# Interface mutations in a nanobody designed against UPF0250 protein A8O14_10930

The target is UPF0250 protein A8O14_10930, from Pseudomonadota.

Target sequence: MAEEKSLIEYPSLFPIKVMGKNNPEYLPAIIHIAKQFDPTFDESKVEQRLSKDGNYLGITLPITATSREQLDELYRTLSTHPLVSIVL

Starting nanobody, numbered sequentially rather than by an antibody scheme: EVQLVESGGRLVRTGGSLRLSCAASGFTFSDIIMGWFRQAPGKEREVVAAINVENDRTWHADFVKGRFTISRDNAKNTVYLQMNSLKPEDTAVYYCAAIELDEDDDDKLDIYWGQGTQVTVSS

The predicted pose of the binder on its target:
Amino acid sequence: MAEEKSLIEYPSLFPIKVMGKNNPEYLPAIIHIAKQFDPTFDESKVEQRLSKDGNYLGITLPITATSREQLDELYRTLSTHPLVSIVL
Amino acid sequence: EVQLVESGGRLVRTGGSLRLSCAASGFTFSDIIMGWFRQAPGKEREVVAAINVENDRTWHADFVKGRFTISRDNAKNTVYLQMNSLKPEDTAVYYCAAIELDEDDDDKLDIYWGQGTQVTVSS
């Protein structure tokens, strides 16, 4: 029996990794987007990591994923934001 | 010790193709993002493409979508950038990067850079 056919079960916690240049508007913008797509989003659990040279800020968003469509729209919205470099 | 060695940069004609390689070593491979950045003379370094080595999700900058593809070889810790339909504005030094996102490593974003490989696209 092939386990590779299993799908993500919803709802589930899905940590989204975002990286952008270190800008004071970056984190608020990312949190605002997260709240639009996840009404249960808990911003107190957001993790931040600053690069050694101080030029990049990595953020982990603990999203409660409710569907593939919700995840896809969230990734698209984050990816098009001018302060965001990488979403994975 | 983390080491990133890029190769494959050279002079190509407009419309040509080129594949860059980045051999990575010295990682404990969990929660790593590998990526390609580029820097043209007088410009800031910009991200071109990235891949999450844990789940193989990829990301490409809009200015390269449909033309460049990031990939990796699971067995060799090697990341590739396939570059098609090259334009003179793609002329830059291309850098491989490894971005360590280990949440257990106490809150630093470690970015490791290669030495860069020159890509020149002639008219």

All structures and changes in binding described here are computational predictions, not experimental observations.

## CDR3 and the target strand around Leu50

Round 1 takes the starting nanobody as its template, against which Asp31→Asn/Leu109→Glu is predicted to diminish binding. In the template, Asp31 of CDR1 forms a salt bridge with target Lys17. Leu109 of CDR3 rests against target Met19, Arg49, Ser51 and Tyr56, and its backbone hydrogen-bonds to that of target Leu50. The variant cannot be placed reliably, so its contacts are unknown. Either removing the bridging charge or putting a carboxylate into a packed site could be responsible.

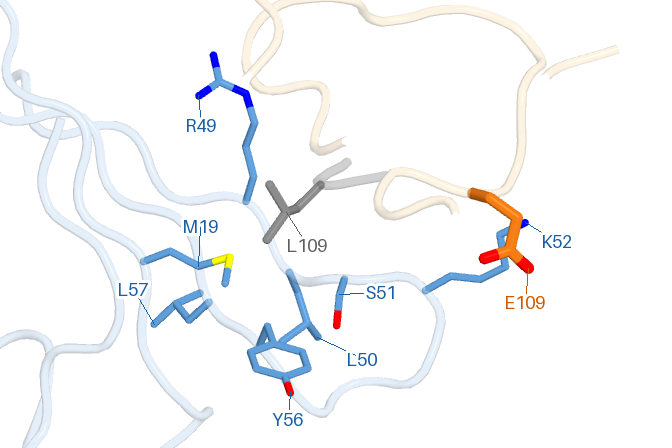
Leu109→Glu is overlaid on the template's pose, with the old side chain gray, the new one orange, and nearby target residues, including Met19, Arg49, Ser51 and Tyr56, blue. These views use one predicted model apiece and draw its polar contacts as dashes; the description keeps to bonds found in a majority of the models.

In round 2, Asp107→Phe/Leu109→Lys appears detrimental to predicted binding. Binder Asp107 only grazes target Gln48, Arg49 and Leu50, whereas Leu109 is well packed, and again no dependable pose emerges. Charges of both signs have now fared poorly at position 109, which suggests a preference for a nonpolar side chain, although neither is tested alone.

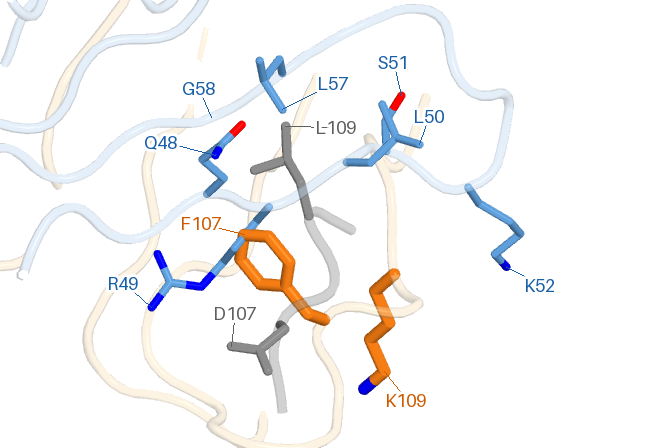
Asp107→Phe/Leu109→Lys is overlaid on the template's pose, beside target Gln48 to Lys52, Leu57 and Gly58.

## CDR2 and the target's basic residues opposite CDR3

In round 3, Thr58→Leu/Leu101→Asp is a predicted gain for binding. Binder Leu101 lies against target Lys17, whereas Asp101 forms salt bridges with both Lys17 and Arg49 of the target and packs against the latter. A carboxylate plausibly suits these two positive side chains better than a hydrocarbon does.

In CDR2, Thr58 has no persistent contact, and Leu58 only brushes target Glu3 and Leu88. The neighbouring binder Arg57 leaves target Tyr75 to lie against Phe14 and hydrogen-bond to the target backbone at Pro15 and Leu88. Either mutation may therefore contribute, and both enter the template.

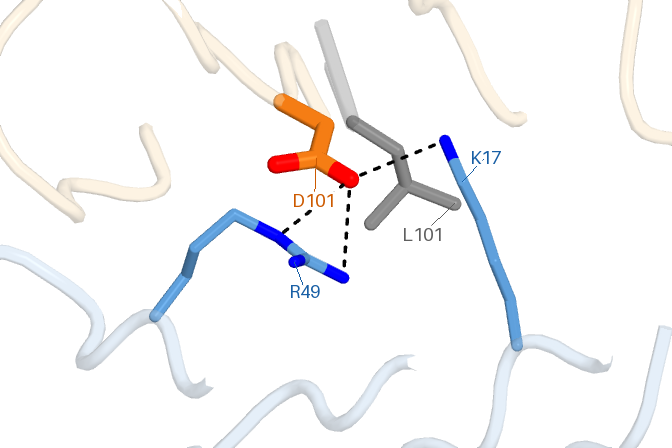
Leu101→Asp is shown with target Lys17 and Arg49.

## Position 59 and the target's C-terminal strand

Carrying Trp59→Met in round 4, the modelled complex appears more stable than that of the template. Binder Trp59 hydrogen-bonds to target Ser79 and contacts Val87 and Leu88, while Met59 settles against target Ile86 and Leu88. Elsewhere, binder Glu103 gains contact with target Arg49, and binder Arg57 loses its hydrogen bond to target Leu88. Flexible methionine may fit the two aliphatic side chains well enough to outweigh the lost hydrogen bonds. Met59 is carried forward.

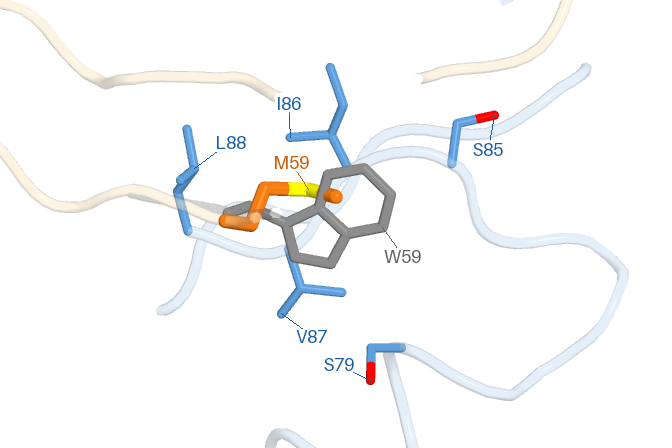
Trp59→Met is shown with target Ser79 and Ser85 to Leu88.

Round 5 introduces Met59→Trp/Lys108→Leu, and the computed effect is unfavorable for binding. The restored tryptophan lies along target Ser85, Ile86 and Val87, without methionine's contact with Leu88. Binder position 108 only skims target Arg49 and Leu50, whether lysine or leucine. Given round 4, the reversion is the likelier cause.

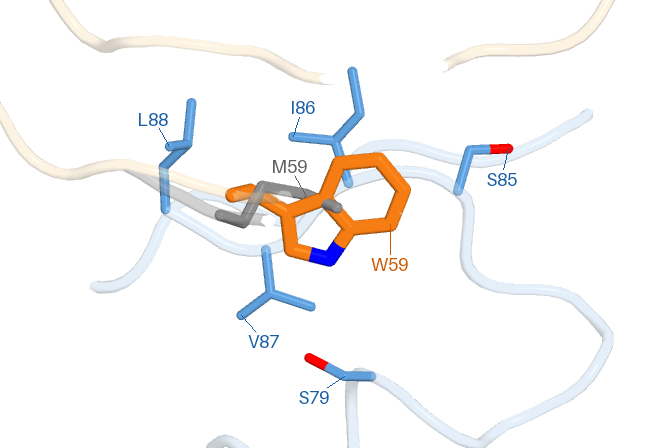
Met59→Trp is shown beside target Ser79 and Ser85 to Leu88.

Judged against the template, Phe29→Thr/Met59→Trp/Asp107→Tyr in round 6 confers diminished predicted binding. Binder position 29 has no lasting contact in either form, and position 107 remains peripheral. Trp59 spans target Ser85 to Leu88, so broader contact need not mean a better fit. Binder Asp31 gains a salt bridge to target Lys17, while binder Glu103 loses its contacts with target Lys17 and Arg49, along with a potentially repulsive approach to Glu47. The three mutations' effects cannot be separated.

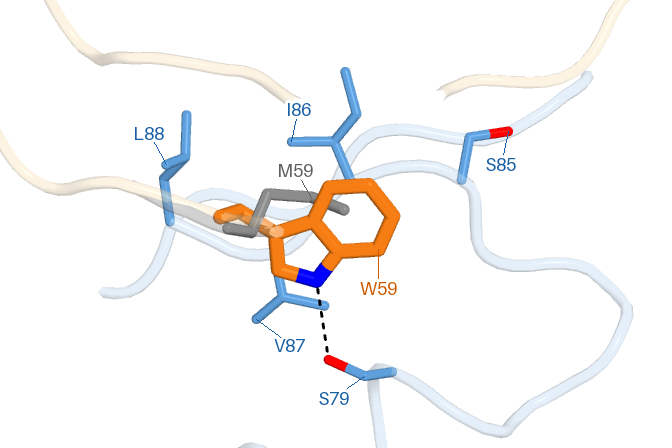
Met59→Trp is shown with target Ser79, Ser85, Ile86, Val87 and Leu88.

In round 7, Leu58→Thr/Met59→Trp/Asp107→Tyr appears strongly detrimental to modelled binding. Trp59 now contacts only target Ser85 and Ile86, Tyr107 grazes target Leu50, and binder Glu103 loses its packing against target Arg49 and a hydrogen bond to target Thr60. The larger loss than in round 6 hints that Leu58 is useful. Its direct contacts do not explain why, since leucine and threonine both merely brush target Leu88.

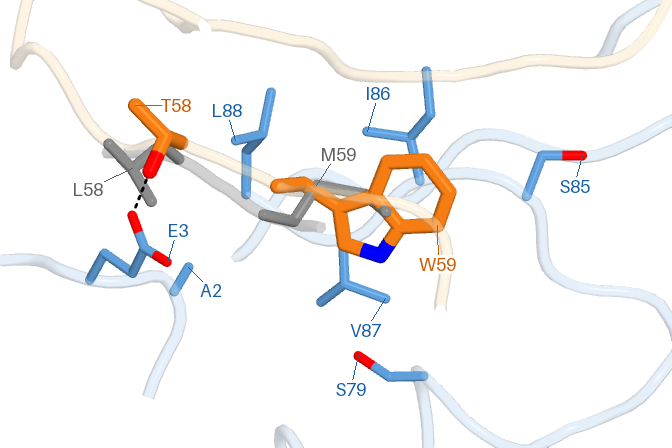
Leu58→Thr/Met59→Trp is shown with target Ala2, Glu3, Ser79 and Ser85 to Leu88.

In round 8, Met59→Thr/Asp107→Glu is a predicted loss for binding. Thr59 keeps target Leu88 but loses Ile86, as might be expected of a shorter, more polar side chain. Glu107 stays at the margin, near target Gln48 and Arg49. Binder Glu103 also loses its interactions with target Lys17, Arg49 and Thr60, so the cost may be shared between the two loops.

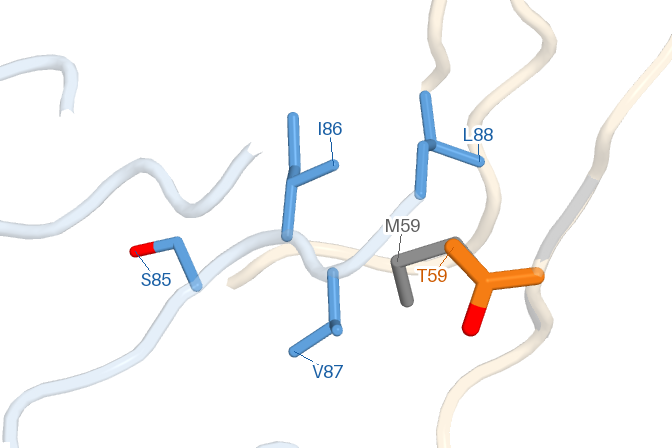
Met59→Thr is shown with target Ser85 to Leu88.

With Met59→Val alone in round 9, the modelled complex appears far less stable than that of the template. Valine holds neither target Ile86 nor Leu88. Binder Arg57 also gives up target Phe14 and the Pro15 backbone, returning to Tyr75. Hydrophobicity alone thus seems insufficient at position 59, where a short, β-branched residue probably lacks methionine's reach.

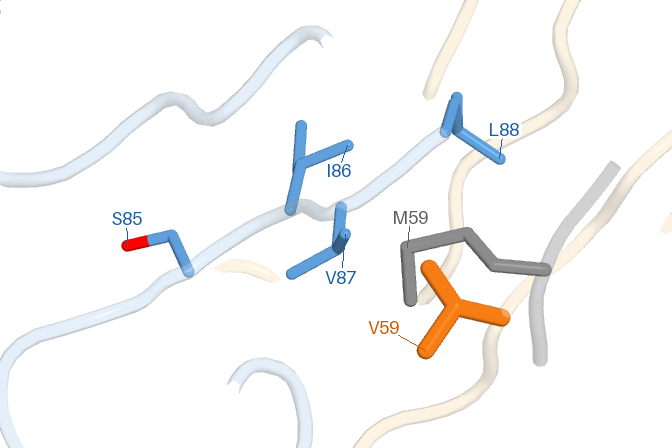
Met59→Val is shown with target Ser85 to Leu88.

## Position 109 and the surface around target Met19

Round 10 introduces Ile51→Val/Met59→Thr/Leu109→Lys, and the computed effect is strongly unfavorable for binding. Binder Ile51 has little contact with the target. Met59, however, covers target Ile86 and Leu88, and Leu109 lies against target Met19, Arg49 and Ser51, with backbone hydrogen bonds to Leu50 and Lys52. The variant has no trustworthy pose, so disruption of both nonpolar contacts is a plausible explanation only.

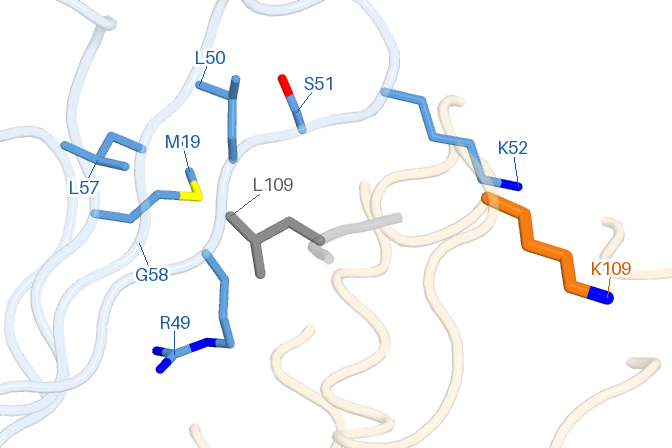
Leu109→Lys is overlaid on the template's pose, among target Met19, Arg49 to Lys52, Leu57 and Gly58.

Relative to the template, Ile33→Thr/Arg57→Thr/Leu109→Val in round 11 is predicted to diminish binding greatly. Thr33 preserves isoleucine's contact with target Leu88, but Thr57 loses arginine's hold on target Phe14, Pro15 and Leu88. Val109 still touches target Met19 and Arg49, but loses Ser51 and the backbone hydrogen bonds. The nanobody shifts, bringing its framework residues Phe37 and Arg45 to target Tyr56 and Lys21, respectively. Shortening side chains in both CDR2 and CDR3 may loosen the original arrangement.

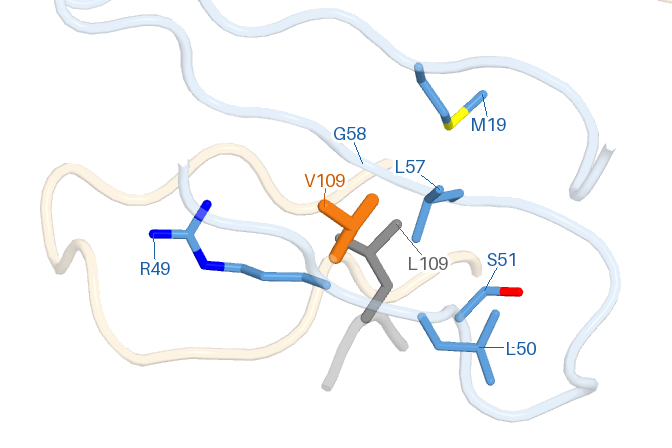
Leu109→Val is shown with target Met19, Arg49 to Ser51, Leu57 and Gly58.

In round 12, Asp106→Pro/Lys108→Leu/Leu109→Met appears beneficial to predicted binding. Met109 retains leucine's packing and backbone hydrogen bonds and extends to target Tyr56, Leu57 and Gly58. Leu108 lies against target Leu50 and Lys52, where lysine made only glancing contact with the strand. Pro106 lightly touches target Gln48 and Arg49, unlike the aspartate, and may stiffen the loop.

The charge pairs also rearrange: binder Asp102 gains a salt bridge to target Lys52, while binder Asp101 and Glu103 lose theirs to target Lys17. Fuller nonpolar packing is a reasonable explanation for the gain, but no single mutation can be credited. All three join the template.

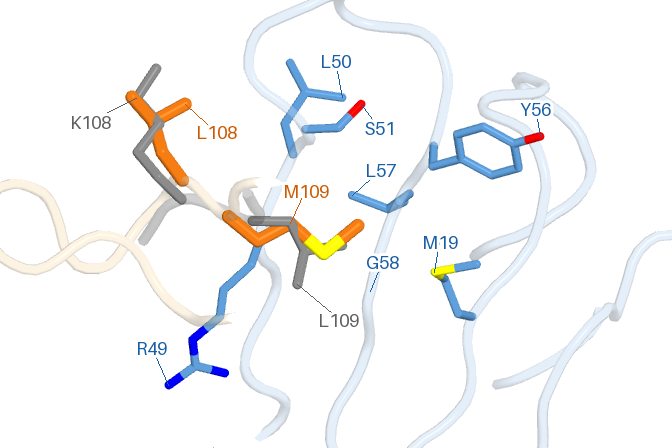
Lys108→Leu/Leu109→Met is shown with target Met19, Arg49 to Ser51 and Tyr56 to Gly58.

## The CDR2 face and position 108 of CDR3

In round 13, Met59→Leu/Asp107→Tyr/Leu108→Tyr is a large predicted loss for binding. Leu59 keeps target Ile86 but loses Leu88. Tyr107 preserves a backbone hydrogen bond to target Leu50, and Tyr108 still contacts target Leu50 and Lys52, although binder Asp110 no longer packs against that lysine. New hydrogen bonds from binder Arg57 and Pro106 do not compensate. Branching at position 59 or aromatic bulk in CDR3 may be at fault, but the contacts do not fully explain the size of the loss.

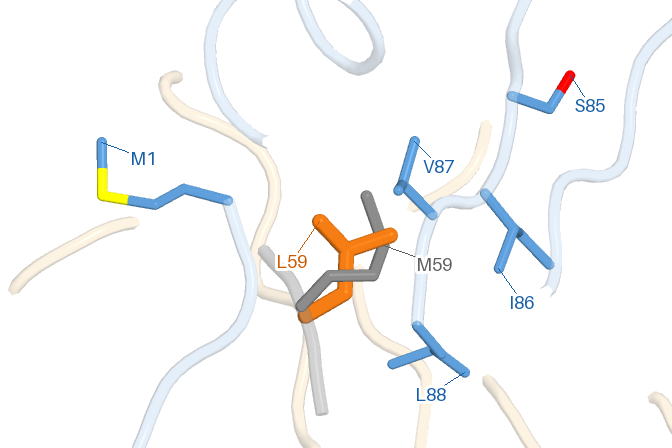
Met59→Leu is shown with target Met1 and Ser85 to Leu88.

Carrying Met59→Trp alone in round 14, the modelled complex appears less stable than that of the template. Tryptophan spreads over target Ser85 to Leu88, including both of methionine's partners. The result agrees with round 4 and suggests that the shape and flexibility of this side chain matter more than the extent of its contact.

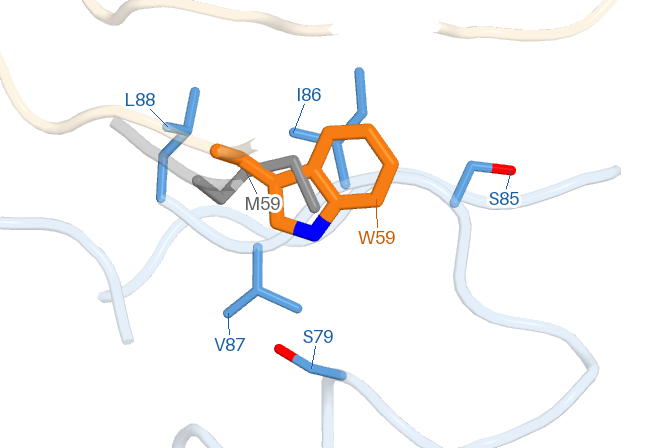
Met59→Trp is shown against target Ser79 and Ser85 to Leu88.

Round 15 introduces Leu108→His, and the computed effect is roughly neutral for binding. Histidine lies against target Leu50 and Lys52 just as leucine does, which suggests that this contact does not require an aliphatic residue. The template keeps Leu108.

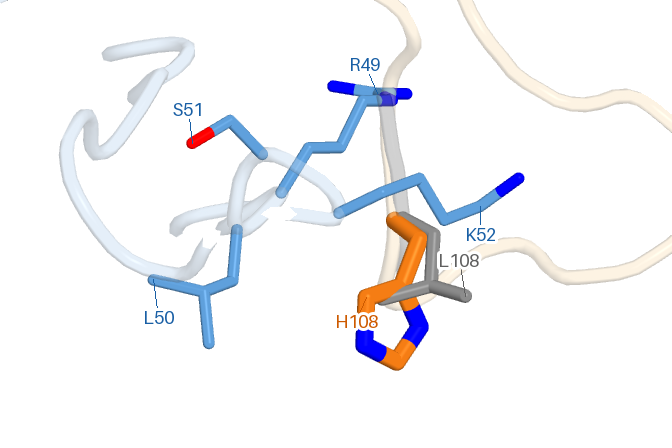
Leu108→His is shown with target Arg49 to Lys52.

Judged against the template, Met59→Val in round 16 confers diminished predicted binding. Valine here touches target Met1 and Leu88 but again misses Ile86. The penalty is milder than in round 9, yet in neither background does valine bridge target Ile86 and Leu88 as methionine does.

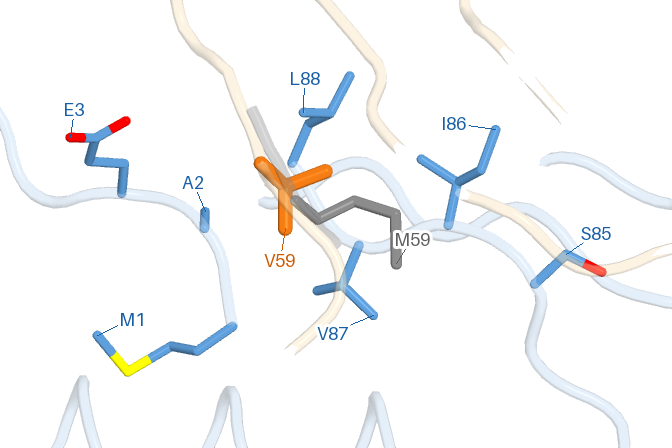
Met59→Val is shown with target Met1 to Glu3 and Ser85 to Leu88.

In round 17, Arg57→Met appears strongly detrimental to predicted binding. Binder Arg57 lies against target Phe14 and Leu88 and hydrogen-bonds to the Pro15 backbone, whereas methionine makes no sustained contact. The pose moves, separating binder Met59 from target Leu88 and binder Met109 from target Arg49. Methionine offers length but no side-chain hydrogen-bond donor, so arginine's guanidinium group probably helps to orient the whole nanobody.

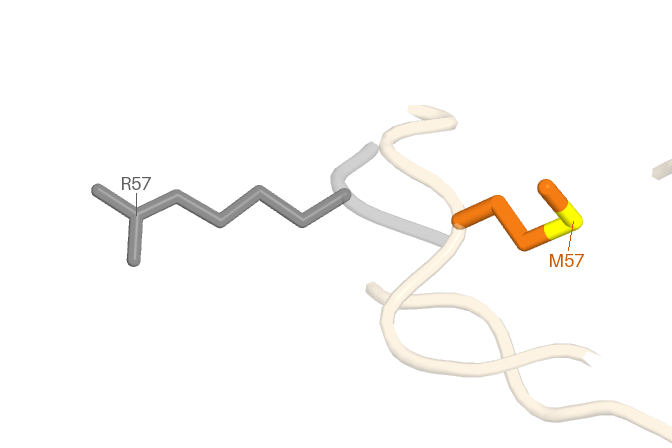
Arg57→Met is shown with the template overlaid on the variant's pose and no target residue near enough to be drawn.

## The interface as a whole

The best design is the template established in round 12, which carries Thr58→Leu/Trp59→Met/Leu101→Asp/Asp106→Pro/Lys108→Leu/Leu109→Met. It is predicted to bind far better than the starting nanobody, and its interface is modelled with moderate confidence.

Final sequence: EVQLVESGGRLVRTGGSLRLSCAASGFTFSDIIMGWFRQAPGKEREVVAAINVENDRLMHADFVKGRFTISRDNAKNTVYLQMNSLKPEDTAVYYCAAIEDDEDDPDLMDIYWGQGTQVTVSS

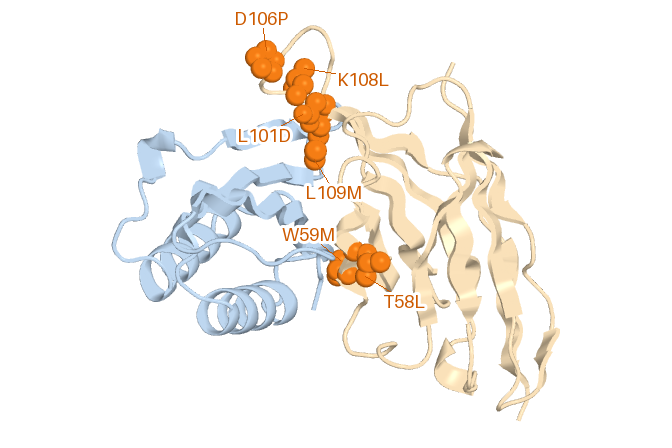
The final complex is shown with the target pale blue, the binder pale orange, and side chains that differ from the start as orange spheres.

The predictions favor a binder that holds two regions of this target. At the first, CDR2 supplies Arg57 for target Phe14, Leu88 and the Pro15 backbone, and a flexible, unbranched Met59 across target Ile86 and Leu88. Single mutations support both choices. The binder's nonpolar Ile33, Phe37, Val47 and Ala50 complete the packing along this C-terminal strand, and Leu58 may help indirectly.

At the second, CDR3 pairs its backbone with target Leu50 and Lys52. Here the predictions favor a long nonpolar residue at binder position 109, with methionine reaching from target Met19 to Tyr56, and acidic residues at positions 101, 102 and 110 opposite target Arg49 and Lys52. These preferences rest on combined mutations and modelled contacts, so they are less certain. Position 108 accepts leucine or histidine about equally.

The predictions argue against giving up Arg57 or placing tryptophan or valine at position 59. Less directly, they disfavor threonine or leucine at position 59, and a charged or shortened side chain at position 109.